Engineer: The target is a CinA C-terminal domain-containing protein from the Terrabacteria group: MKRVVDRLCKLKKTIATMESCTGGGVANEITNIPGASEAIRFSAVTYSNEYKIKMGVPASTIDQYSVYSMETAIDMSHAISKFADSDYGIGVTGKFCKKDPANPEGRDDLVYINIYDRENQKDYGIEVHSEVTTRRKNKAKVIAAITSHLLEIVK

The starting design is a 92-residue minibinder: GKKERVLARLESYPLSPEQKKQFARQFLFFLGRAAEENGEPSEELKELIFESGARRVIERGAKSSAEFFRVFQEAVEEAKAELAARRAKRNQ

This is the structural model for those sequences.
């Protein structure tokens, strides 16, 4: 994550995240880097459908495609980039190998991620297969995938 | 509705049932976003996106939602370029 933050600062570009299952872990990794306040100004943990909608995810996206979908991850990344006026937006939604009785739709082992480059209007979708392990380890797996892809995207 | 018409058209394509469902889902999602941002796409643009998307899914064997979204992102770019080229040629 350090190289990503250093590049954002040199480019004078910003990033924001709208996170669900990772609980703010992506933003946390970014803020661990000295100087990160120049790169990240706002992120949101939208742990319910209601708050995803309040933060700008269309209710129709969640209704038509499920909260656990690439479509929702894309709209989360777009919504947070617009809200924070950031150059990059990250949306993260999915399940960590356990059923969610409140949201039974979608695969139990998939985390959907989108990285949105607002200037170029380009989406970079990622699907991470979670494992039967702790939520902490699954969060770390998702964060590692995001970091790896950001290193290819932010130049 | 629109989904049923897209699925009916896909019956002639060499795609699996799962690919057909994912194609129709993603095609309509991209058209809906475009309509919200820039107004309803022309029928010519919709046709170009469909054809480019179908070709790309067939060539790559796309299966995941992420792969389908990349296919359609590229299909939209190609379709817009092709439409612009057709309109430029008509003005000669």
């Amino acid at each position: 994550m350090k190289r990503v933050v250093d590049r954002l600062c040199k480019l004078k570009k910003t990033i924001a995240t709208m996170e669900s299952c990772t609980g703010g872990g992506v933003a946390n990794e970014i803020t661990n880097i000295p100087g990160a306040s120049e790169a990240i100004r706002f992120s949101a943990v939208t742990y319910s459908n209601e708050y995803k909608i309040k933060m700008g995810v269309p209710a129709s996206t969640i209704d038509q495609y499920s909260v656990y979908s690439m479509e929702t991850a894309i709209d989360m990344s777009h919504a947070i980039s617009k809200f924070a006026d950031s150059d990059y937006g990250i949306g993260v939604t999915g399940k960590f190998c356990k059923k969610d009785p409140a949201n039974p739709e979608g695969r139990d082992d998939l985390v959907y991620i989108n990285i949105y480059d607002r200037e170029n209007q380009k989406d970079y979708g990622i699907e991470v297969h979670s494992e039967v392990t702790t939520r902490r380890k699954n969060k770390a797996k998702v964060i590692a995938a995001i970091t790896s892809h950001l290193l290819e995207i932010v130049k | 509705g629109k989904k049923e018409r897209v699925l009916a058209r896909l019956e002639s394509y060499p795609l699996s049932p799962e690919q057909k469902k994912q194609f129709a889902r993603q095609f309509l999602f991209f058209l809906g976003r475009a309509a919200e941002e820039n107004g309803e796409p022309s029928e010519e643009l919709k046709e170009l996106i469909f054809e480019s998307g179908a070709r790309r899914v067939i060539e790559r064997g796309a299966k995941s939602s992420a792969e389908f979204f990349r296919v359609f992102q590229e299909a939209v770019e190609e379709a817009k370029a092709e439409l612009a080229a057709r309109r430029a040629k008509r003005n000669q």

How does it sit?

Analyst: Every structure and binding effect here is computed, and none of these binders has been made or tested. From the binder's second helix, Arg25, Gln26, Phe29 and Arg33 meet a helical patch of the target around Tyr65, Glu71 and His78. From its fourth, Ser65, Ala66, Phe69 and Gln73 lie across target Met70, Ile74 and the strand from Lys122 to Glu127.

Engineer: Binder Phe29 packs against target Tyr65 and Glu71. Is the F29H variant going to bind worse?

Analyst: Yes, the prediction is worse, with no reliable pose. Histidine is smaller and more polar, so it may pack less well in this setting.

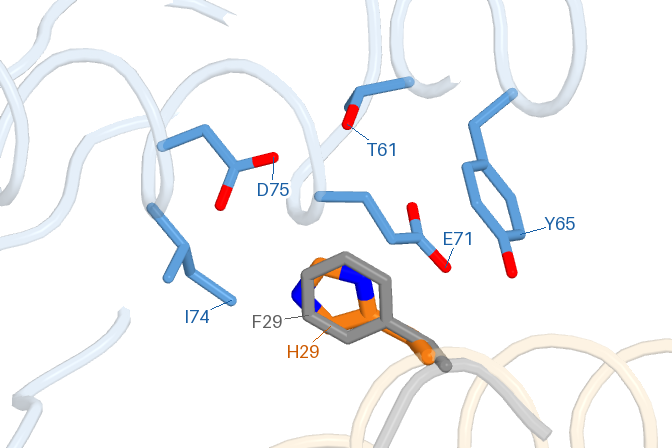
F29H near target Tyr65, Glu71 and Asp75, with the old side chain gray, the new one orange and target residues blue. The close-ups each come from a single predicted structure, whose polar contacts are dashed; the text follows the consensus of the predictions, so the two can differ.

Engineer: Binder Phe69 rests on target Met70, Glu71 and Ile74, while binder Glu74 has no steady contact. Is F69H/E74D likely to strengthen binding?

Analyst: Yes, likely, and it becomes the parent sequence. His69 packs against target Ile74 and Asp123 and hydrogen-bonds to the latter, while Asp74 stays clear. A polar ring plausibly suits this acidic neighborhood, though the two mutations aren't separated.

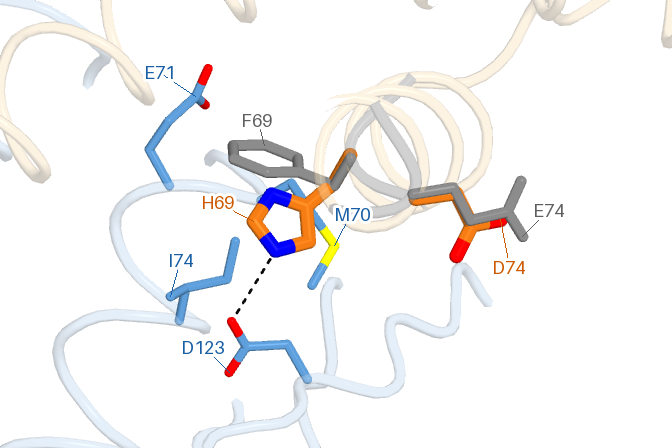
F69H/E74D with target Met70, Glu71, Ile74 and Asp123.

Engineer: Binder Arg25 packs on target Tyr65 and Glu71, bonding to the first's backbone and forming a salt bridge with the second. Binder Gln73 lies against target Lys122 and Asp123, hydrogen-bonding to the Asp123 backbone. Does R25E/Q73L bind more tightly or more loosely?

Analyst: More loosely, as modelled, and the pose changes. Glu25 has no lasting contact, and Leu73 sits on target His78. Glu71 probably repels the new acid, and leucine's side chain cannot hydrogen-bond.

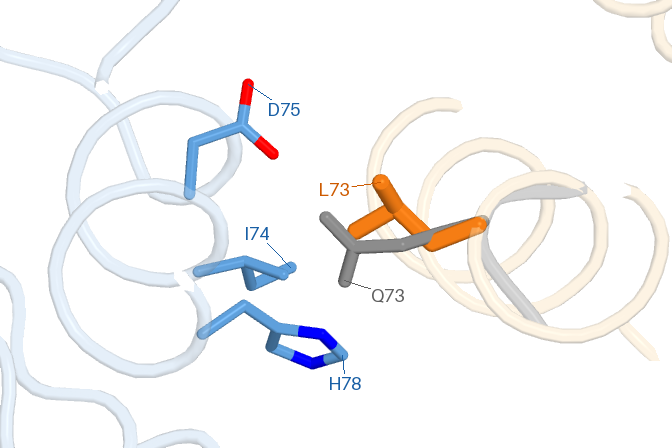
Q73L near target Ile74, Asp75 and His78, with the old binder laid onto the new pose.

Engineer: In the parent sequence, Arg33 forms a salt bridge with target Asp75, and loop residue Ser64 grazes target Glu127. R33H/S64E: keep, cut or indifferent?

Analyst: Cut; predicted binding worsens, and the placement is uncertain. Histidine lacks arginine's reach and dependable charge, and Glu64 brings an acid near an acid. Either could be responsible.

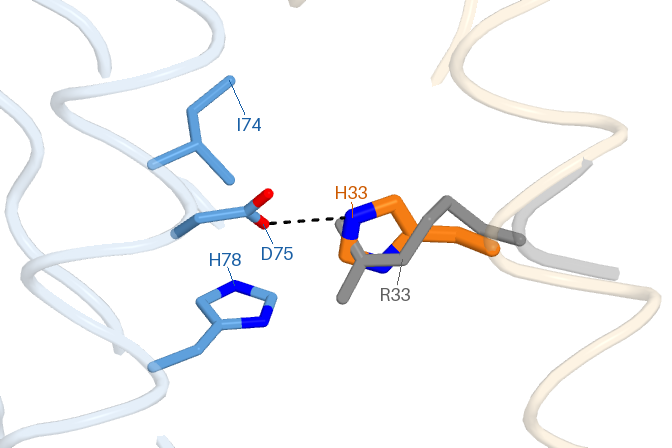
R33H with target Ile74, Asp75 and His78.

Engineer: Binder Ser65 touches target Met70, and its backbone hydrogen-bonds to target Glu127. Would S65A/Q73H, which also replaces the glutamine on the target's strand, disrupt binding?

Analyst: Yes, severely in the prediction, leaving no trustworthy pose. Alanine retains the backbone group, so I suspect histidine's poorer reach toward Asp123, but losing the serine hydroxyl could matter too.

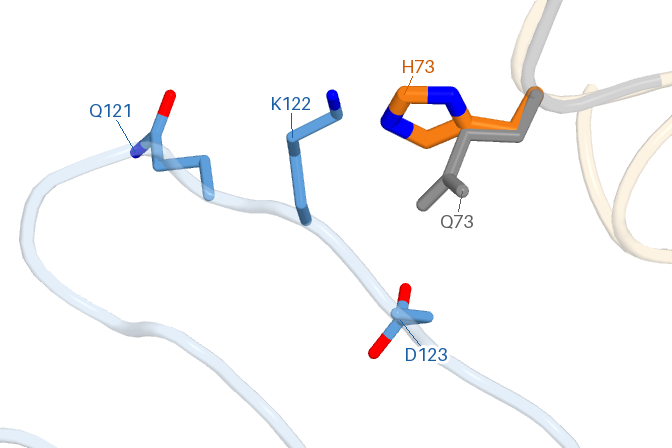
Q73H with target Gln121, Lys122 and Asp123.

Engineer: Binder Arg25 and Phe29 share target Tyr65 and Glu71, and Phe29 now reaches Ile74 too. Is the R25V/F29Y variant going to bind worse?

Analyst: Yes, far worse by prediction, with no convincing arrangement. Valine cannot form the salt bridge, and tyrosine's hydroxyl may crowd the site.

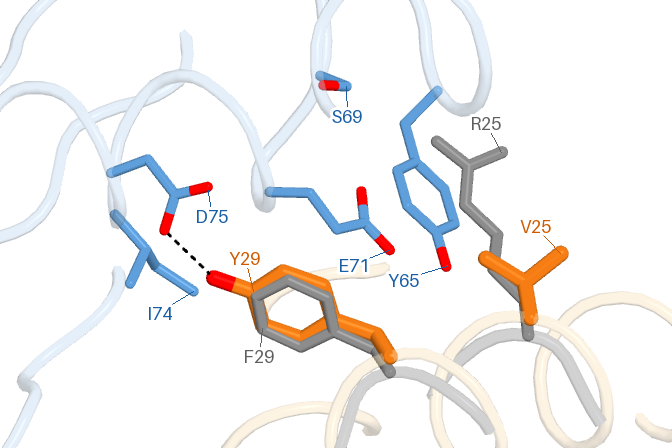
R25V/F29Y with target Tyr65, Glu71, Ile74 and Asp75.

Engineer: Binder Gln26 hydrogen-bonds to target Glu71. Binder Ala66 nestles against target Gly125, Ile126 and Glu127, its backbone bonding to Glu127. Is Q26Y/A66I likely to strengthen binding?

Analyst: No, it probably weakens it greatly, and no clear pose emerges. Both mutations add bulk, and isoleucine could push the binder's backbone away from the strand.

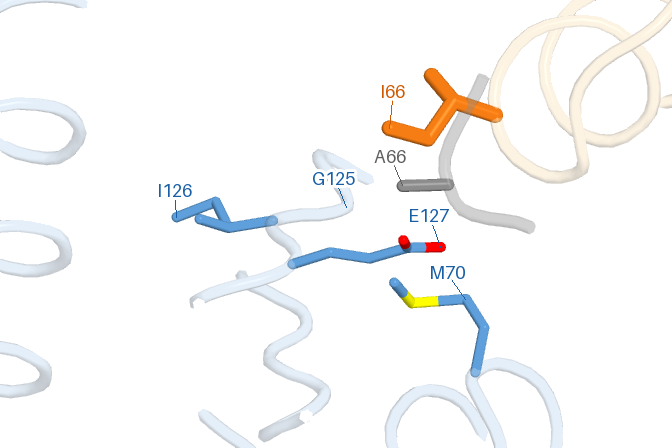
A66I with target Met70, Gly125, Ile126 and Glu127.

Engineer: With His69 in the parent sequence, Phe29 covers target Tyr65, Glu71 and Ile74. Does F29H bind more tightly or more loosely here?

Analyst: More loosely, the prediction says, again without a dependable pose. F69H/E74D apparently isn't enough to accommodate it.

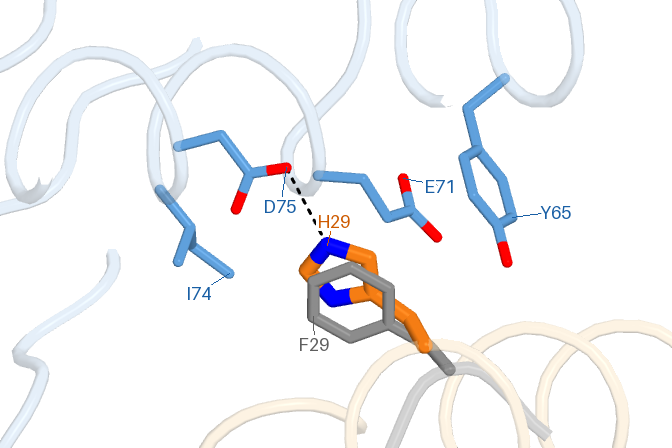
F29H with target Tyr65, Glu71, Ile74 and Asp75.

Engineer: R25L/Q73E replaces the binder's links to target Glu71 and to the Tyr65 and Asp123 backbones. What's your call?

Analyst: Cut; computed binding falls sharply, and the binder has no settled position. Leucine cannot pair with Glu71, while glutamate loses glutamine's hydrogen-bond donor and puts negative charge near Asp123. Both probably hurt.

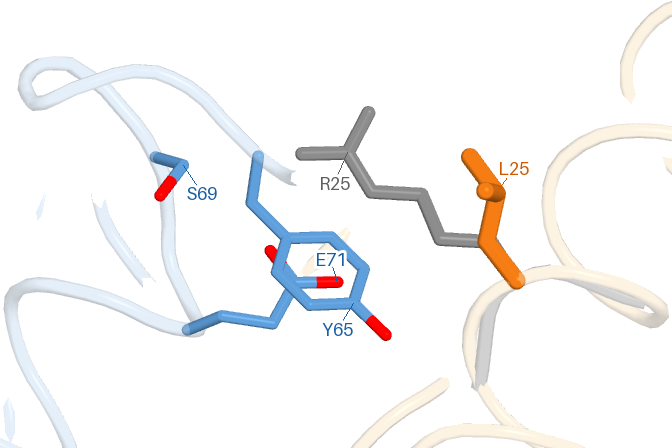
R25L near target Tyr65, Ser69 and Glu71, with the variant laid onto the earlier design's pose.

Engineer: Would R25T/F29L, changing both binder residues that press on target Tyr65 and Glu71, disrupt binding?

Analyst: Yes, heavy disruption is predicted, and the docking is unresolved. Threonine is short and uncharged, and leucine lacks a flat ring, so both the salt bridge and the packing presumably suffer.

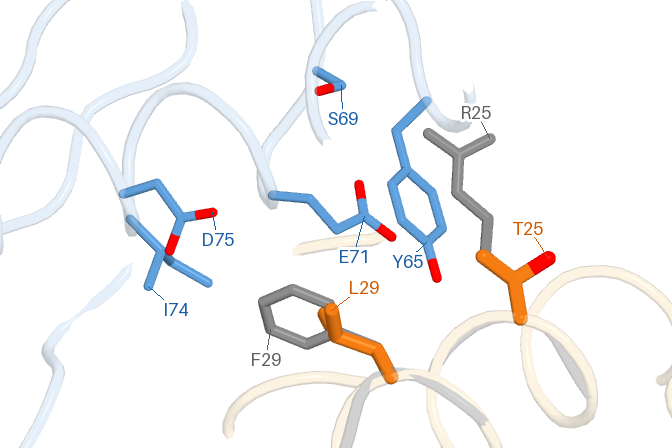
R25T/F29L near target Tyr65, Glu71 and Ile74, with the variant laid onto the earlier design's pose.

Engineer: Binder Arg25 pairs with target Glu71, and binder Ala66 bonds to target Glu127 through its backbone. Is the R25Y/A66P variant going to bind worse?

Analyst: Yes, it is expected to be much worse, with no credible pose. Tyrosine has no positive charge and proline no backbone NH to donate, so both helices may lose an anchor.

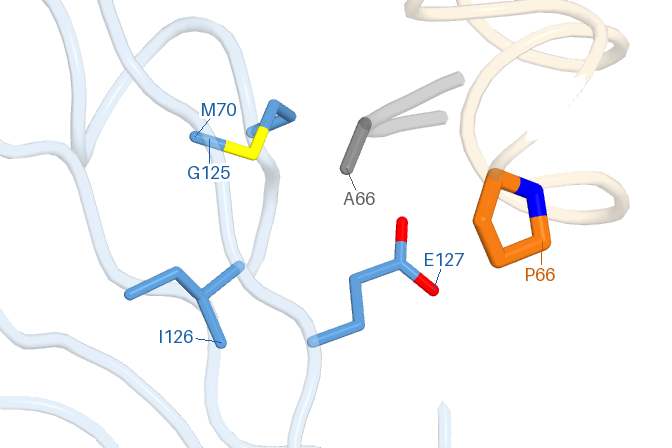
A66P near target Met70, Gly125 and Glu127, with the variant laid onto the earlier design's pose.

Engineer: Binder Gln26 has its hydrogen bond to target Glu71, and binder Val71 makes no regular contact. Is Q26A/V71A likely to strengthen binding?

Analyst: Yes, likely, so this is the new parent sequence. Neither alanine engages the target, but binder His69 trades its Asp123 hydrogen bond for one to Glu71, and packs on Glu71 and Met70. Binder Ser65 loses Met70. Removing the glutamine may free Glu71 for histidine, though V71A could contribute.

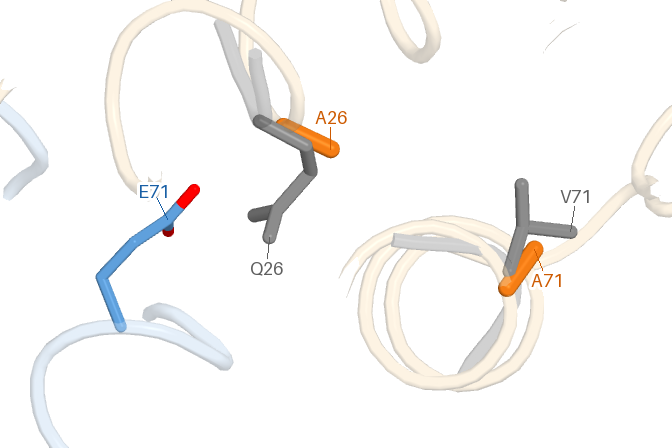
Q26A/V71A with target Glu71.

Engineer: Binder Ala66 now touches target Met70, Gly125 and Glu127, and binder His69 sits on Met70, Glu71 and Ile74. Is A66S/H69F tighter or looser?

Analyst: Looser, in the model. Phe69 retains the packing but cannot hydrogen-bond to Glu71. Ser66 keeps its strand contacts and loses Met70, which binder Ser65 regains, while binder Arg25 stops packing on Tyr65. The missing histidine bond is a plausible cause, but it isn't isolated.

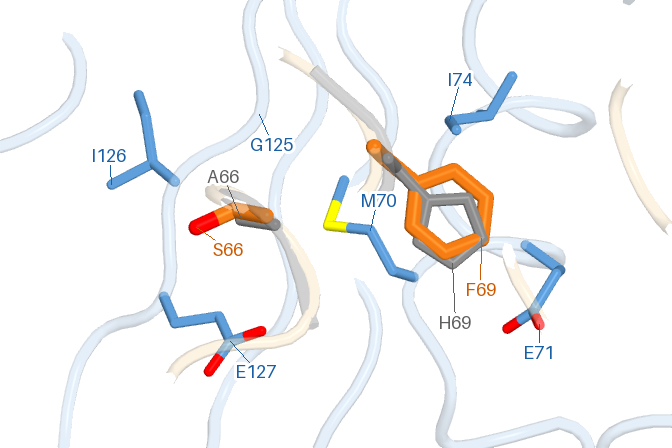
A66S/H69F with target Met70, Glu71, Ile74 and Glu127.

Engineer: Binder Ser64 only brushes target Glu127, and Ser65 bonds to it through the backbone. S64T/S65D: keep, cut or indifferent?

Analyst: Indifferent; predicted binding is flat, so the parent sequence stays. Thr64 packs on Glu127, and Asp65 preserves the backbone bond while placing like charges together. A small gain and a small penalty may cancel.

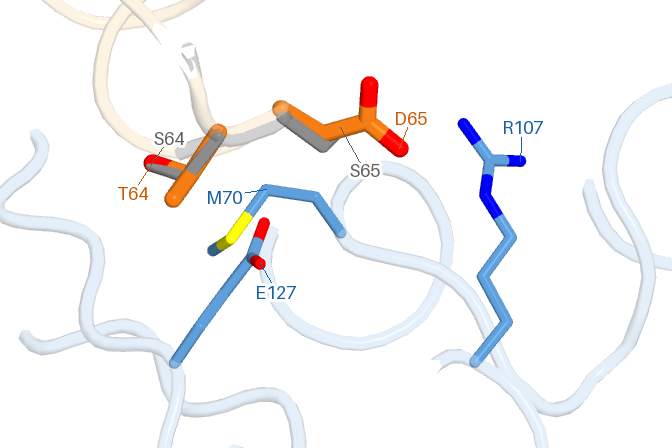
S64T/S65D with target Met70, Arg107 and Glu127.

Engineer: Binder Ala66 and Gln73 hold the target's strand at Glu127 and Asp123. Would A66I/Q73L disrupt binding?

Analyst: Yes, the computed loss is large, and no pose is persuasive. Extra bulk at one end and a lost hydrogen bond at the other could pry the helix off the strand.

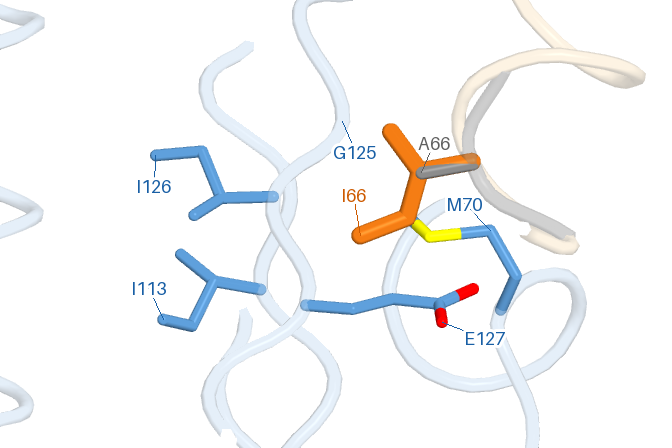
A66I near target Met70, Ile113, Gly125 and Glu127, with the variant laid onto the earlier design's pose.

Engineer: Binder Glu18 forms a salt bridge with target Arg107, as binder Arg33 does with target Asp75. Is the E18R/R33N variant going to bind worse?

Analyst: Yes, it is predicted to be worse. Neither new residue holds a contact. Reversing one charge and removing the other forfeits both bridges, which probably explains the decline.

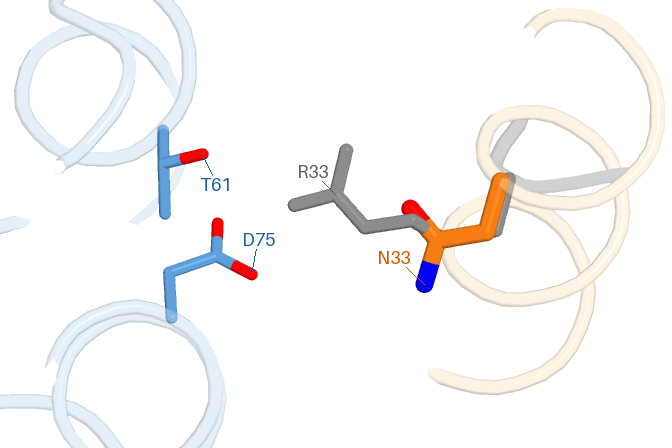
R33N with target Thr61 and Asp75.

Engineer: Binder Glu18 still pairs with target Arg107, and Phe29 still covers Tyr65, Glu71 and Ile74. Is E18Y/F29H likely to strengthen binding?

Analyst: No, probably neutral, and it isn't carried forward. Tyr18 loses the salt bridge. His29 keeps the packing, extends it to target Asp75, and hydrogen-bonds to Asp75 and, through a backbone group, to Tyr65. Binder Ser65 regains Met70. Gains and losses may balance.

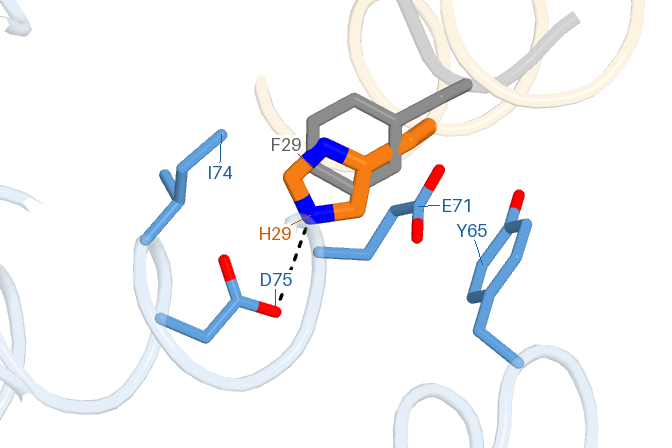
F29H with target Tyr65, Glu71, Ile74 and Asp75.

Engineer: Take F29H alone, replacing that same ring on target Tyr65, Glu71 and Ile74. Tighter or looser than the parent sequence?

Analyst: Tighter, by prediction, and it is kept. His29 makes the same bonds to Tyr65 and Asp75, and binder Ser65 again touches Met70, which suggests E18Y was offsetting the benefit. F29H loses in both earlier backgrounds, so Q26A/V71A appears to enable it, perhaps by letting the helices settle differently.

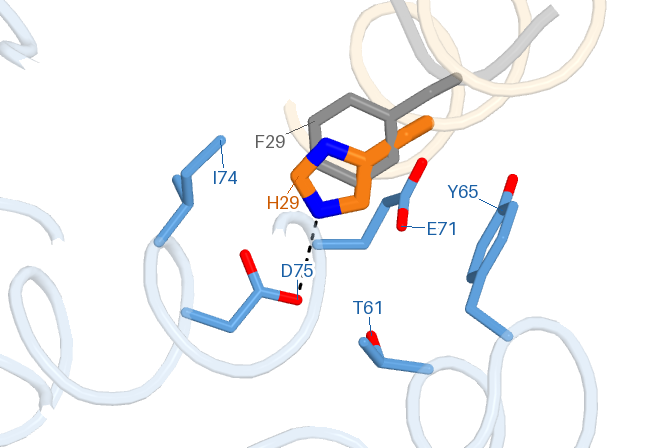
F29H with target Thr61, Tyr65, Glu71, Ile74 and Asp75.

Engineer: Which design is best overall?

Analyst: The one carrying Q26A/F29H/F69H/V71A/E74D. It is predicted to bind far better than the start, with a confidently modelled interface: GKKERVLARLESYPLSPEQKKQFARAFLHFLGRAAEENGEPSEELKELIFESGARRVIERGAKSSAEFHRAFQDAVEEAKAELAARRAKRNQ

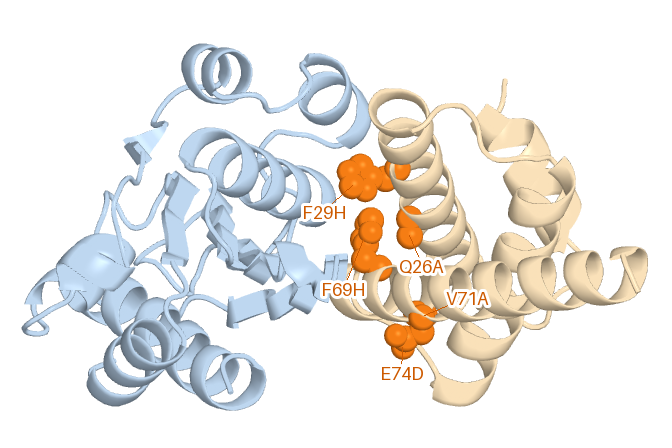
The whole final complex, target pale blue and binder pale orange, with side chains that differ from the start as orange spheres.

Engineer: So what does this target want from a binder?

Analyst: The predictions favor positive or hydrogen-bonding side chains around its acidic, partly hydrophobic patch. Binder Arg25 pairs with target Glu71, and binder Arg33 ends up engaging target His78 and Asp123. Histidines at binder positions 29 and 69 pack on target Ile74 while bonding to Asp75 and Glu71 respectively, though His29 helps only with alanines at 26 and 71.

Along the target's strand, the predictions favor a small residue at binder position 66, backbone bonds from 65 and 66 to Glu127, and glutamine at 73 for the Asp123 backbone. Binder positions 64 and 65 tolerate some change, and Glu18 seems worth retaining.

Avoid replacing Arg25, Arg33 or Gln73, or putting bulk or proline at 66. Those warnings all come from paired mutations, so each position's share of the predicted loss remains uncertain.